Q: What is the target, and where is the site?

A: It is an Hpt domain protein from Thalassovita, possibly one domain of a longer chain. The site is a helical surface that mixes acidic, polar and hydrophobic side chains. Every structure here is a computer model, and every gain, loss or tie in binding is calculated, not measured.

Q: The target sequence is: MINWERVQELYTELGAAEFSEVMEQLLDELHPIVEKLQAPDPLTVEADLHRLKSAAMNLGFADLADKCREVERHVQGLNTLHLKDTQEAAAPLHALLQCFDRSISVFDGEWSVHVAA

The starting binder, a nanobody, is: QVQLQESGGGSVQAGGSLKLSCAASGRTKYIKAMGWFRQAPGQDREFVATIYSDGSTEYADSVKGRFTISRDNAKNTGYLQMNSLKPEDTAVYYCAASLTILGTGVDDYPYWGQGTQVTVSS

A model of the two together, with the target as the first chain:
């Protein structure tokens, strides 16, 4: 779910005093992208997925980055206007959104255990 | 972090009413769905009702017309008004929340309360 080595790198780089605030700001950047993907814009959906993937990789949200890649492949092979309207097109997006929720939940509950004491 | 605290459970006779509350705290501004599930002994956790951030609602067929879900955004609190209660409604009721609008499955909700017991006697 989470690449904790990457989270540890961020913690070491930022320091204990700044880590929580900076991570909260980075997480706040994900929410608008994910909100837009709930009603995907066919003109921007590939760019939105690419931005989400890049942010997920930077934060260590490894599974989320993988889900973004999977949805990108489906979007490139499908009419994006049907992404929410058919079960085949909706399943990759549903899995991505589910992964986002779980990644946030796991990060929130576990980051303090994984960073250096 | 989103934390959920249920209240309002208890015992009531069939035909009676209860109102459950779920107070959310932490990163609440991104909650897009707040729902209720229930679990009777020996059964899987089942969907009861959910309210979405746009105000729309969904209900399980077994509670439709008897239960009403609502939300007070200023208090970050959801409510489940349960009327015309039946012995079949006896269960532990769980508040659940998600940061996305996905559906009514247990897997669609990463955040859960501890549960509150509702007992309906005949």
């Amino acid at each position: 779910m989470i690449n904790w080595e990457r989270v540890q790198e961020l913690y070491t780089e930022l320091g204990a005093a700044e880590f929580s605030e900076v991570m909260e700001q980075l997480l706040d950047e994900l929410h608008p992208i994910v909100e837009k993907l709930q009603a995907p814009d066919p003109l921007t959906v590939e760019a939105d997925l690419h931005r989400l993937k890049s942010a997920a990789m930077n934060l260590g949200f490894a599974d989320l980055a993988d889900k973004c890649r999977e949805v990108e492949r489906h979007v490139q092979g499908l009419n994006t206007l049907h992404l929410k309207d058919t079960q085949e097109a909706a399943a990759p997006l549903h899995a991505l959104l589910q992964c986002f929720d779980r990644s946030i939940s796991v990060f929130d509950g576990e980051w303090s255990v994984h960073v250096a004491a | 972090q989103v934390q959920l605290q249920e209240s309002g459970g208890g015992s009531v006779q069939a035909g009676g009413s209860l109102k459950l509350s779920c107070a959310a705290s932490g990163r609440t501004k991104y909650i897009k769905a707040m729902g209720w599930f229930r679990q009777a002994p020996g059964q899987d956790r089942e969907f009861v009702a959910t309210i979405y951030s746009d105000g729309s609602t969904e209900y399980a067929d077994s509670v439709k017309g008897r239960f009403t879900i609502s939300r007070d955004n200023a208090k970050n609190t959801g409510y489940l008004q349960m009327n015309s209660l039946k012995p079949e409604d006896t269960a532990v009721y769980y508040c659940a929340a998600s940061l996305t609008i996905l559906g009514t499955g247990v897997d669609d909700y990463p955040y859960w309360g501890q549960g509150t017991q509702v007992t309906v006697s005949s």

How do they meet?

A: With each chain numbered sequentially, the site spans target residues E24 to Q38 and H94 to D108. The binder's CDR1 lies mainly against the first stretch and its CDR3 mainly against the second. Each variant is built on the best design so far, the incumbent, and compared with it.

Q: Does the S98→Q variant, in the binder's CDR3, hold on to the target more tightly?

A: Seemingly yes, by prediction, and it becomes the incumbent. Serine and glutamine alike only graze target D101. Nearby, however, binder L99 gains packing against D101 and binder Y111 gains a hydrogen bond to target D108, so the benefit may come through the loop's positioning.

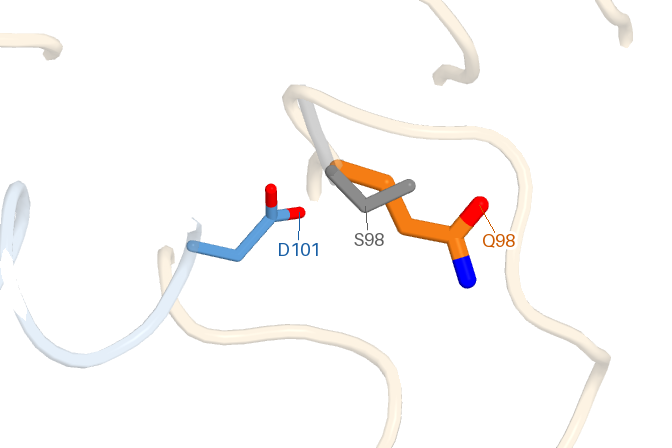
S98→Q beside target D101, with the old side chain in gray, the new one in orange and target residues in blue. Here and below, any dashes link polar atoms that lie close in one sampled model; the description keeps to bonds found in a majority of the models.

Q: Where does L102→P, also in CDR3, stand relative to the incumbent?

A: Far behind in predicted binding. The leucine packs against target H94, L97 and Q98, while the proline variant cannot be placed reliably. Proline has less reach and restricts the backbone, and either could spoil the fit.

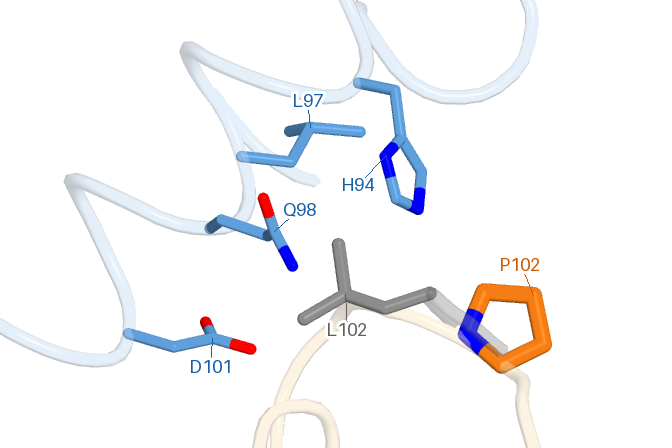
L102→P with target H94, L97, Q98 and D101.

Q: Is R27→N, in CDR1, harmful or helpful?

A: Neither, the prediction suggests, so arginine stays. Its salt bridges to target E24 and D108 give way to a faint touch on E24, and binder Q1 loses its backbone hydrogen bond to target D108. These links may add little, as often happens with charge pairs exposed to water.

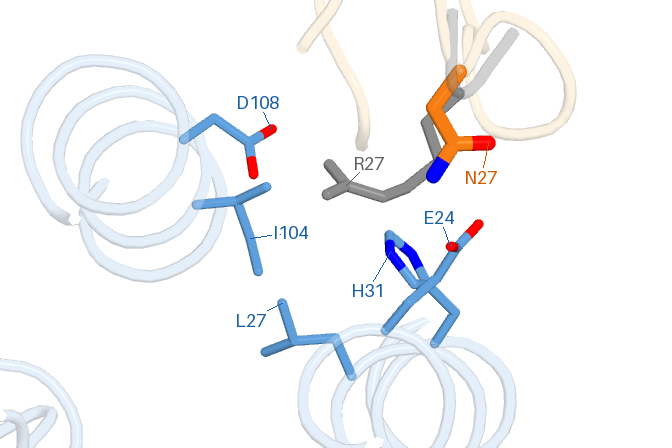
R27→N with target E24, L27, H31, I104 and D108.

Q: Does D108→N, in the binder's CDR3, tighten the hold?

A: Yes, the modelled grip is firmer, and this substitution joins S98→Q in the incumbent. Aspartate and asparagine both hydrogen-bond to target Q98, and the backbone of binder L102 now bonds to target H94. Shedding a negative charge while keeping the shape plausibly suits this acid-rich target.

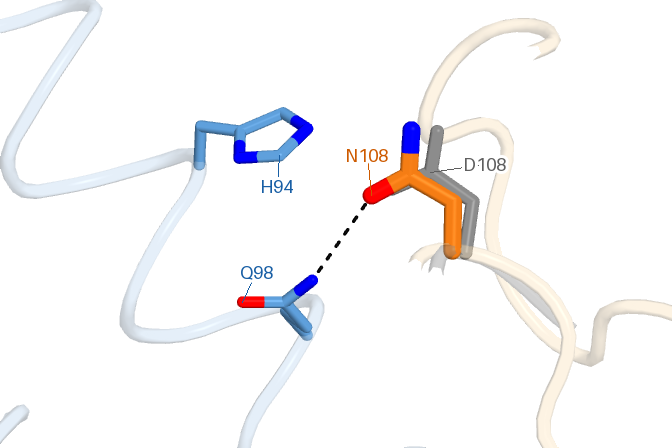
Binder D108→N with target H94 and Q98.

Q: How does L99→D, in CDR3, compare with the incumbent?

A: It is predicted to trail by a wide margin. The leucine packs against target D101 and I104, and its backbone hydrogen-bonds to D101. Aspartate yields no trustworthy pose, probably because it brings a negative charge next to another acid and a hydrophobic side chain.

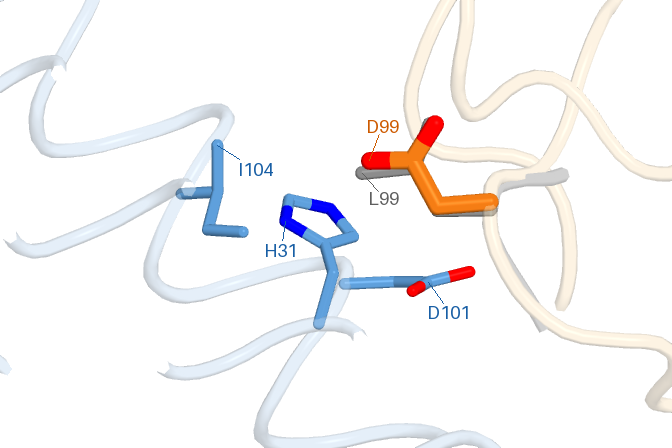
L99→D with target H31, D101 and I104.

Q: Does the neighbouring T100→L help or harm?

A: It does serious harm to predicted binding. The threonine nestles among target Q38, L97, F100 and D101, and hydrogen-bonds to D101 through both backbone and side chain. No dependable complex emerges with leucine, which lacks the hydroxyl and may be too bulky for the space.

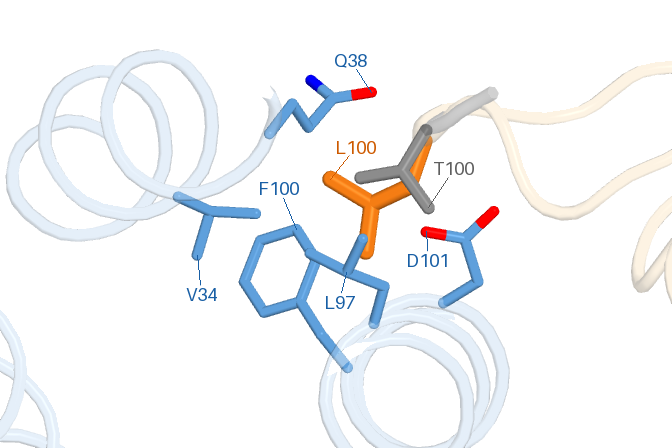
T100→L, overlaid on the incumbent's pose, with target V34, Q38, L97, F100 and D101.

Q: Does the binder grip more tightly with N108→H?

A: Seemingly not; its computed grip loosens, so asparagine is kept. The hydrogen bond to target Q98 disappears, and histidine only brushes H94 and Q98. Aspartate and asparagine both make that bond, which suggests the larger ring has the wrong geometry.

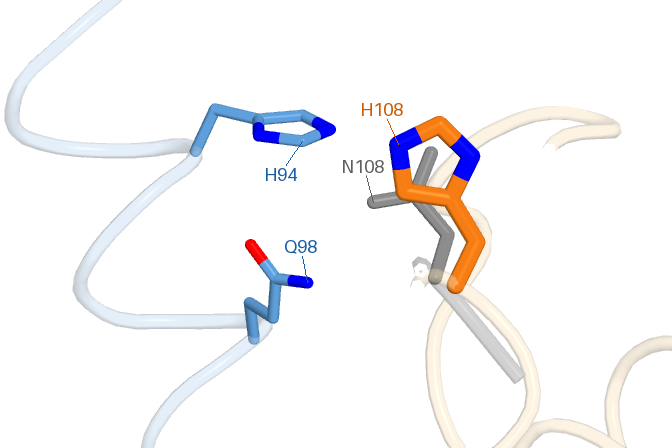
Binder N108→H with target H94 and Q98.

Q: Where does K32→Y, in CDR1, place against the incumbent?

A: Far below it, according to the prediction. The lysine forms a salt bridge with target E35, and the tyrosine variant finds no convincing arrangement on the target. A neutral aromatic ring cannot supply the charge pairing, which may account for the drop.

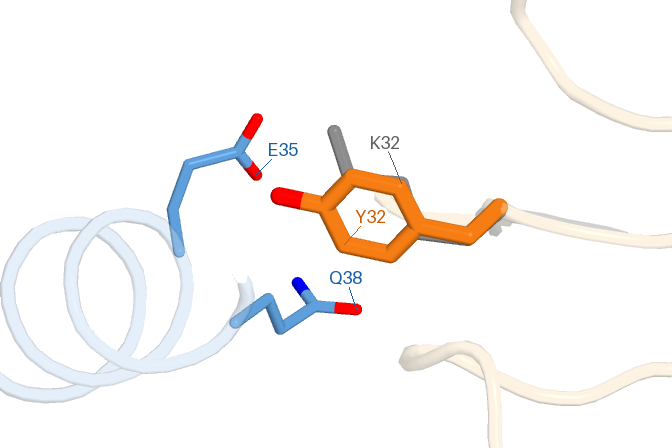
K32→Y, overlaid on the incumbent's pose, with target E35 and Q38.

Q: Is Y30→N, in the same loop, helpful or harmful?

A: Very harmful, as modelled. The tyrosine hydrogen-bonds to target D28 and packs against D28 and H31, whereas asparagine keeps only the H31 packing. Binder K29 picks up a salt bridge to D28, but CDR3 suffers: T100 loses its packing on target L97, L102 its packing on target H94, and D107 its backbone bond to target R102. The tyrosine may help seat the whole binder.

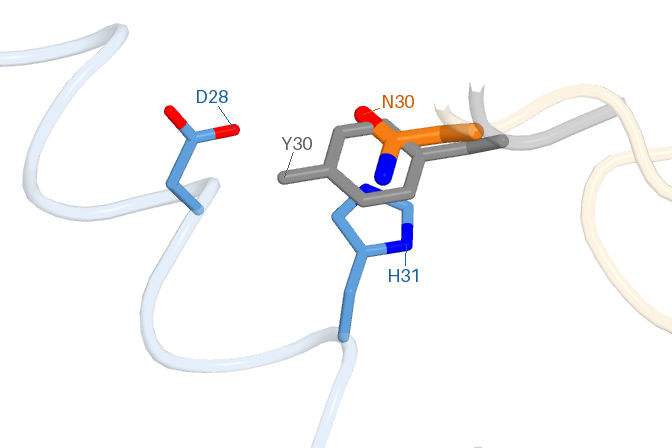
Y30→N with target D28 and H31.

Q: Does L99→I give a tighter hold?

A: No, the predicted hold is much weaker. Isoleucine retains leucine's packing on target D101 and I104 and the backbone bond to D101. It also reaches target H31 and F100, and binder K29 gains a salt bridge to target D28. These contacts do not explain the loss, though branching nearer the backbone might strain the loop.

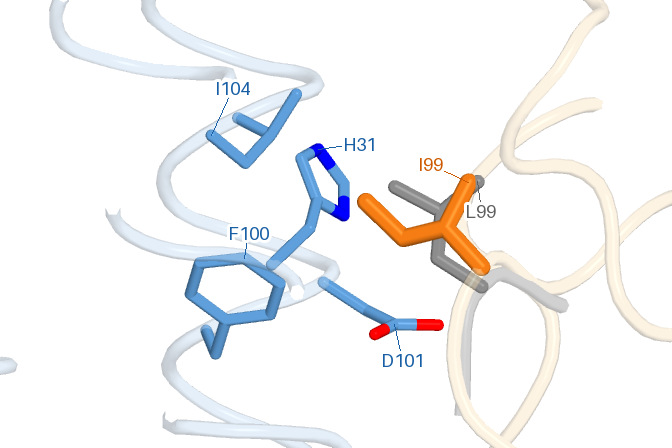
L99→I with target H31, F100, D101 and I104.

Q: How does K32→N rank beside the incumbent?

A: Its expected binding is far poorer. In place of the lysine's salt bridge to target E35, there is no reliable pose to inspect. A small polar residue and a large aromatic one both fare badly here, pointing to a need for lysine's positive charge, perhaps along with its reach.

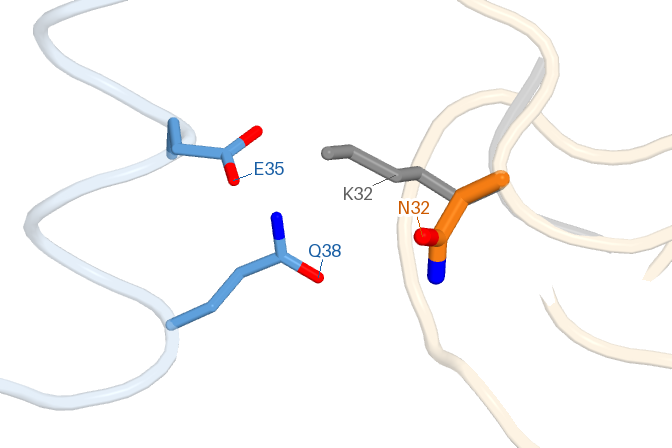
K32→N, overlaid on the incumbent's pose, with target E35 and Q38.

Q: Is Y30→M a help or a hindrance?

A: A major hindrance in the prediction. Methionine packs against target H31 and F100 but gives up the tyrosine's hydrogen bond and packing with D28. Like asparagine, it keeps H31 and loses D28, so hydrophobic contact alone seems insufficient.

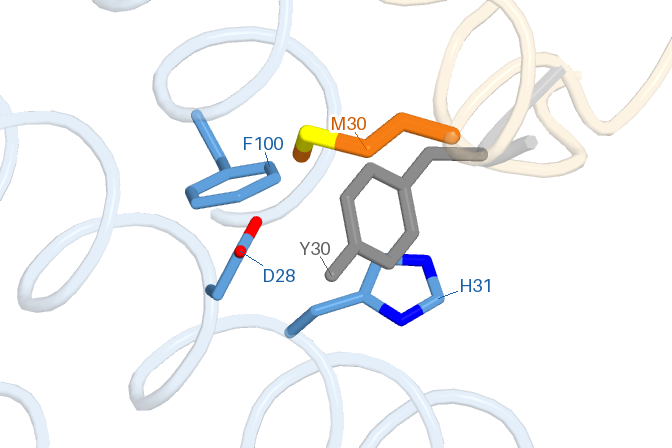
Y30→M with target D28, H31 and F100.

Q: Does the L102→A variant cling more tightly?

A: No, it is computed to bind far more loosely. In the incumbent, leucine packs against target H94, L97, Q98 and D101, with a backbone bond to H94. The alanine variant's position is left uncertain. Since alanine lacks proline's backbone restriction and still falls away, lost side-chain packing is a likely factor in both.

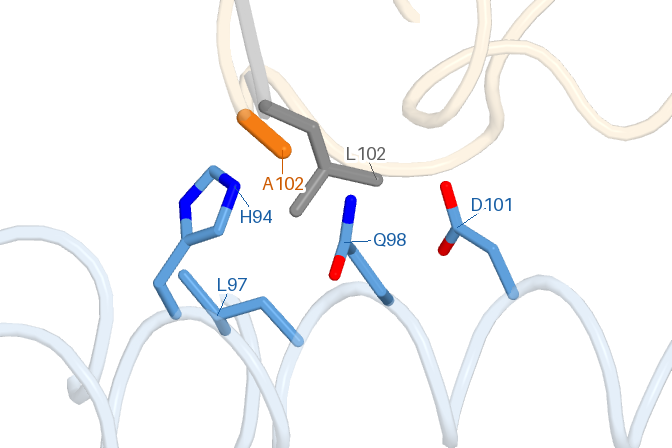
L102→A with target H94, L97, Q98 and D101.

Q: Where does Y30→E stand against the incumbent?

A: A long way behind in modelled binding, with no credible docked structure. Glutamate removes the ring that lies against target D28 and H31, and it would probably repel D28 where tyrosine offers a hydrogen bond.

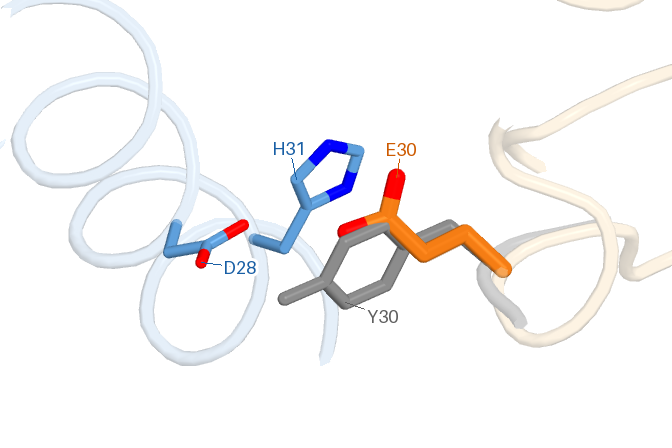
Y30→E, overlaid on the incumbent's pose, with target D28 and H31.

Q: Is P110→A, in CDR3, harmful or helpful?

A: Helpful, the prediction indicates, and it is carried into the incumbent. Proline packs only on target D101. Alanine keeps that contact, adds packing on target R102 and makes a backbone hydrogen bond to target S105. Removing the ring frees a backbone NH and relaxes the loop, which may let it settle against the helix.

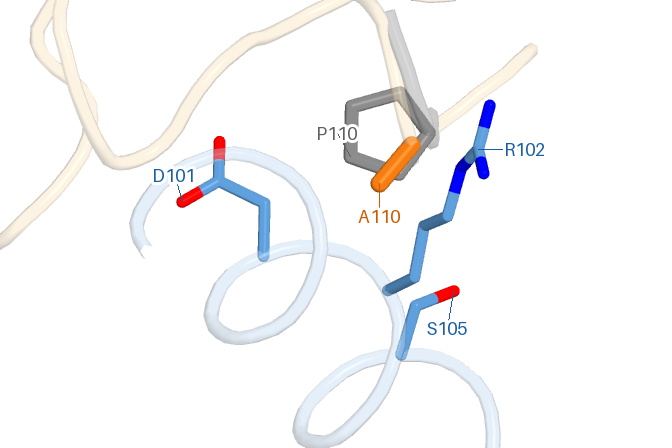
P110→A with target D101, R102 and S105.

Q: Does L102→Y strengthen the grip?

A: Seemingly not; the predicted grip weakens sharply. Leucine fits against target H94, L97, Q98 and D101 and bonds to H94 through its backbone, but tyrosine produces no well-defined pose. With smaller and larger replacements both faring poorly, this patch appears to need leucine's size and shape.

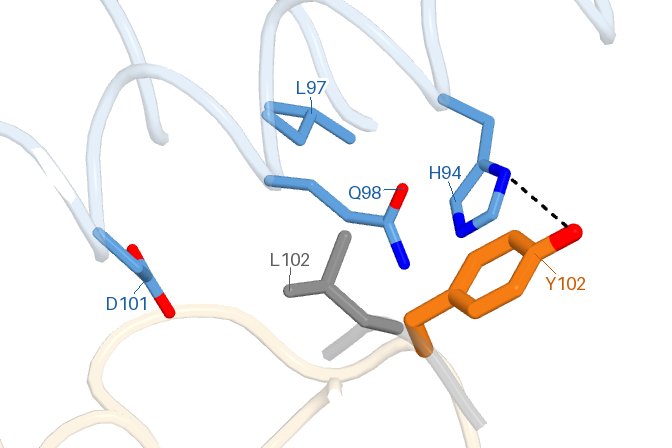
L102→Y with target H94, L97, Q98 and D101.

Q: Which design is best overall?

A: The one carrying S98→Q/D108→N/P110→A, all in CDR3. It is predicted to bind far better than the starting nanobody, although confidence in its modelled interface is only moderate.

Its sequence is: QVQLQESGGGSVQAGGSLKLSCAASGRTKYIKAMGWFRQAPGQDREFVATIYSDGSTEYADSVKGRFTISRDNAKNTGYLQMNSLKPEDTAVYYCAAQLTILGTGVDNYAYWGQGTQVTVSS

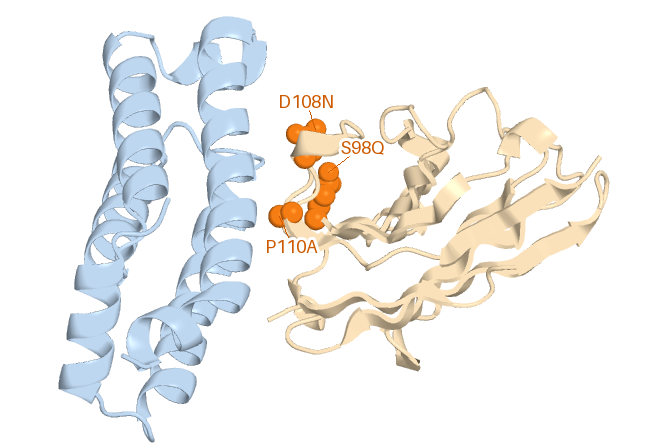
The whole final complex, with the target in pale blue, the binder in pale orange and the side chains that differ from the start as orange spheres.

Q: What does this target want from a binder?

A: The predictions favor a closely fitted CDR3 core: leucine at binder 99 against target D101 and I104, a small hydroxyl-bearing threonine at 100 bonding to target D101, and leucine at 102 against target H94, L97 and Q98. In CDR1, they favor tyrosine at 30, whose ring and hydroxyl engage target D28 and H31, and positively charged lysine at 32, facing target E35. The salt bridges from binder 27 appear dispensable.

Around that core, the modelled gains come from glutamine at binder 98, a compact neutral amide at 108 bonding to target Q98, and alanine at 110, whose backbone can bond to target S105. The predictions argue against acidic residues beside target D28 or D101, a neutral residue at binder 32, histidine at 108, proline at 102 or 110, and reshaping the core side chains, even as mildly as from leucine to isoleucine.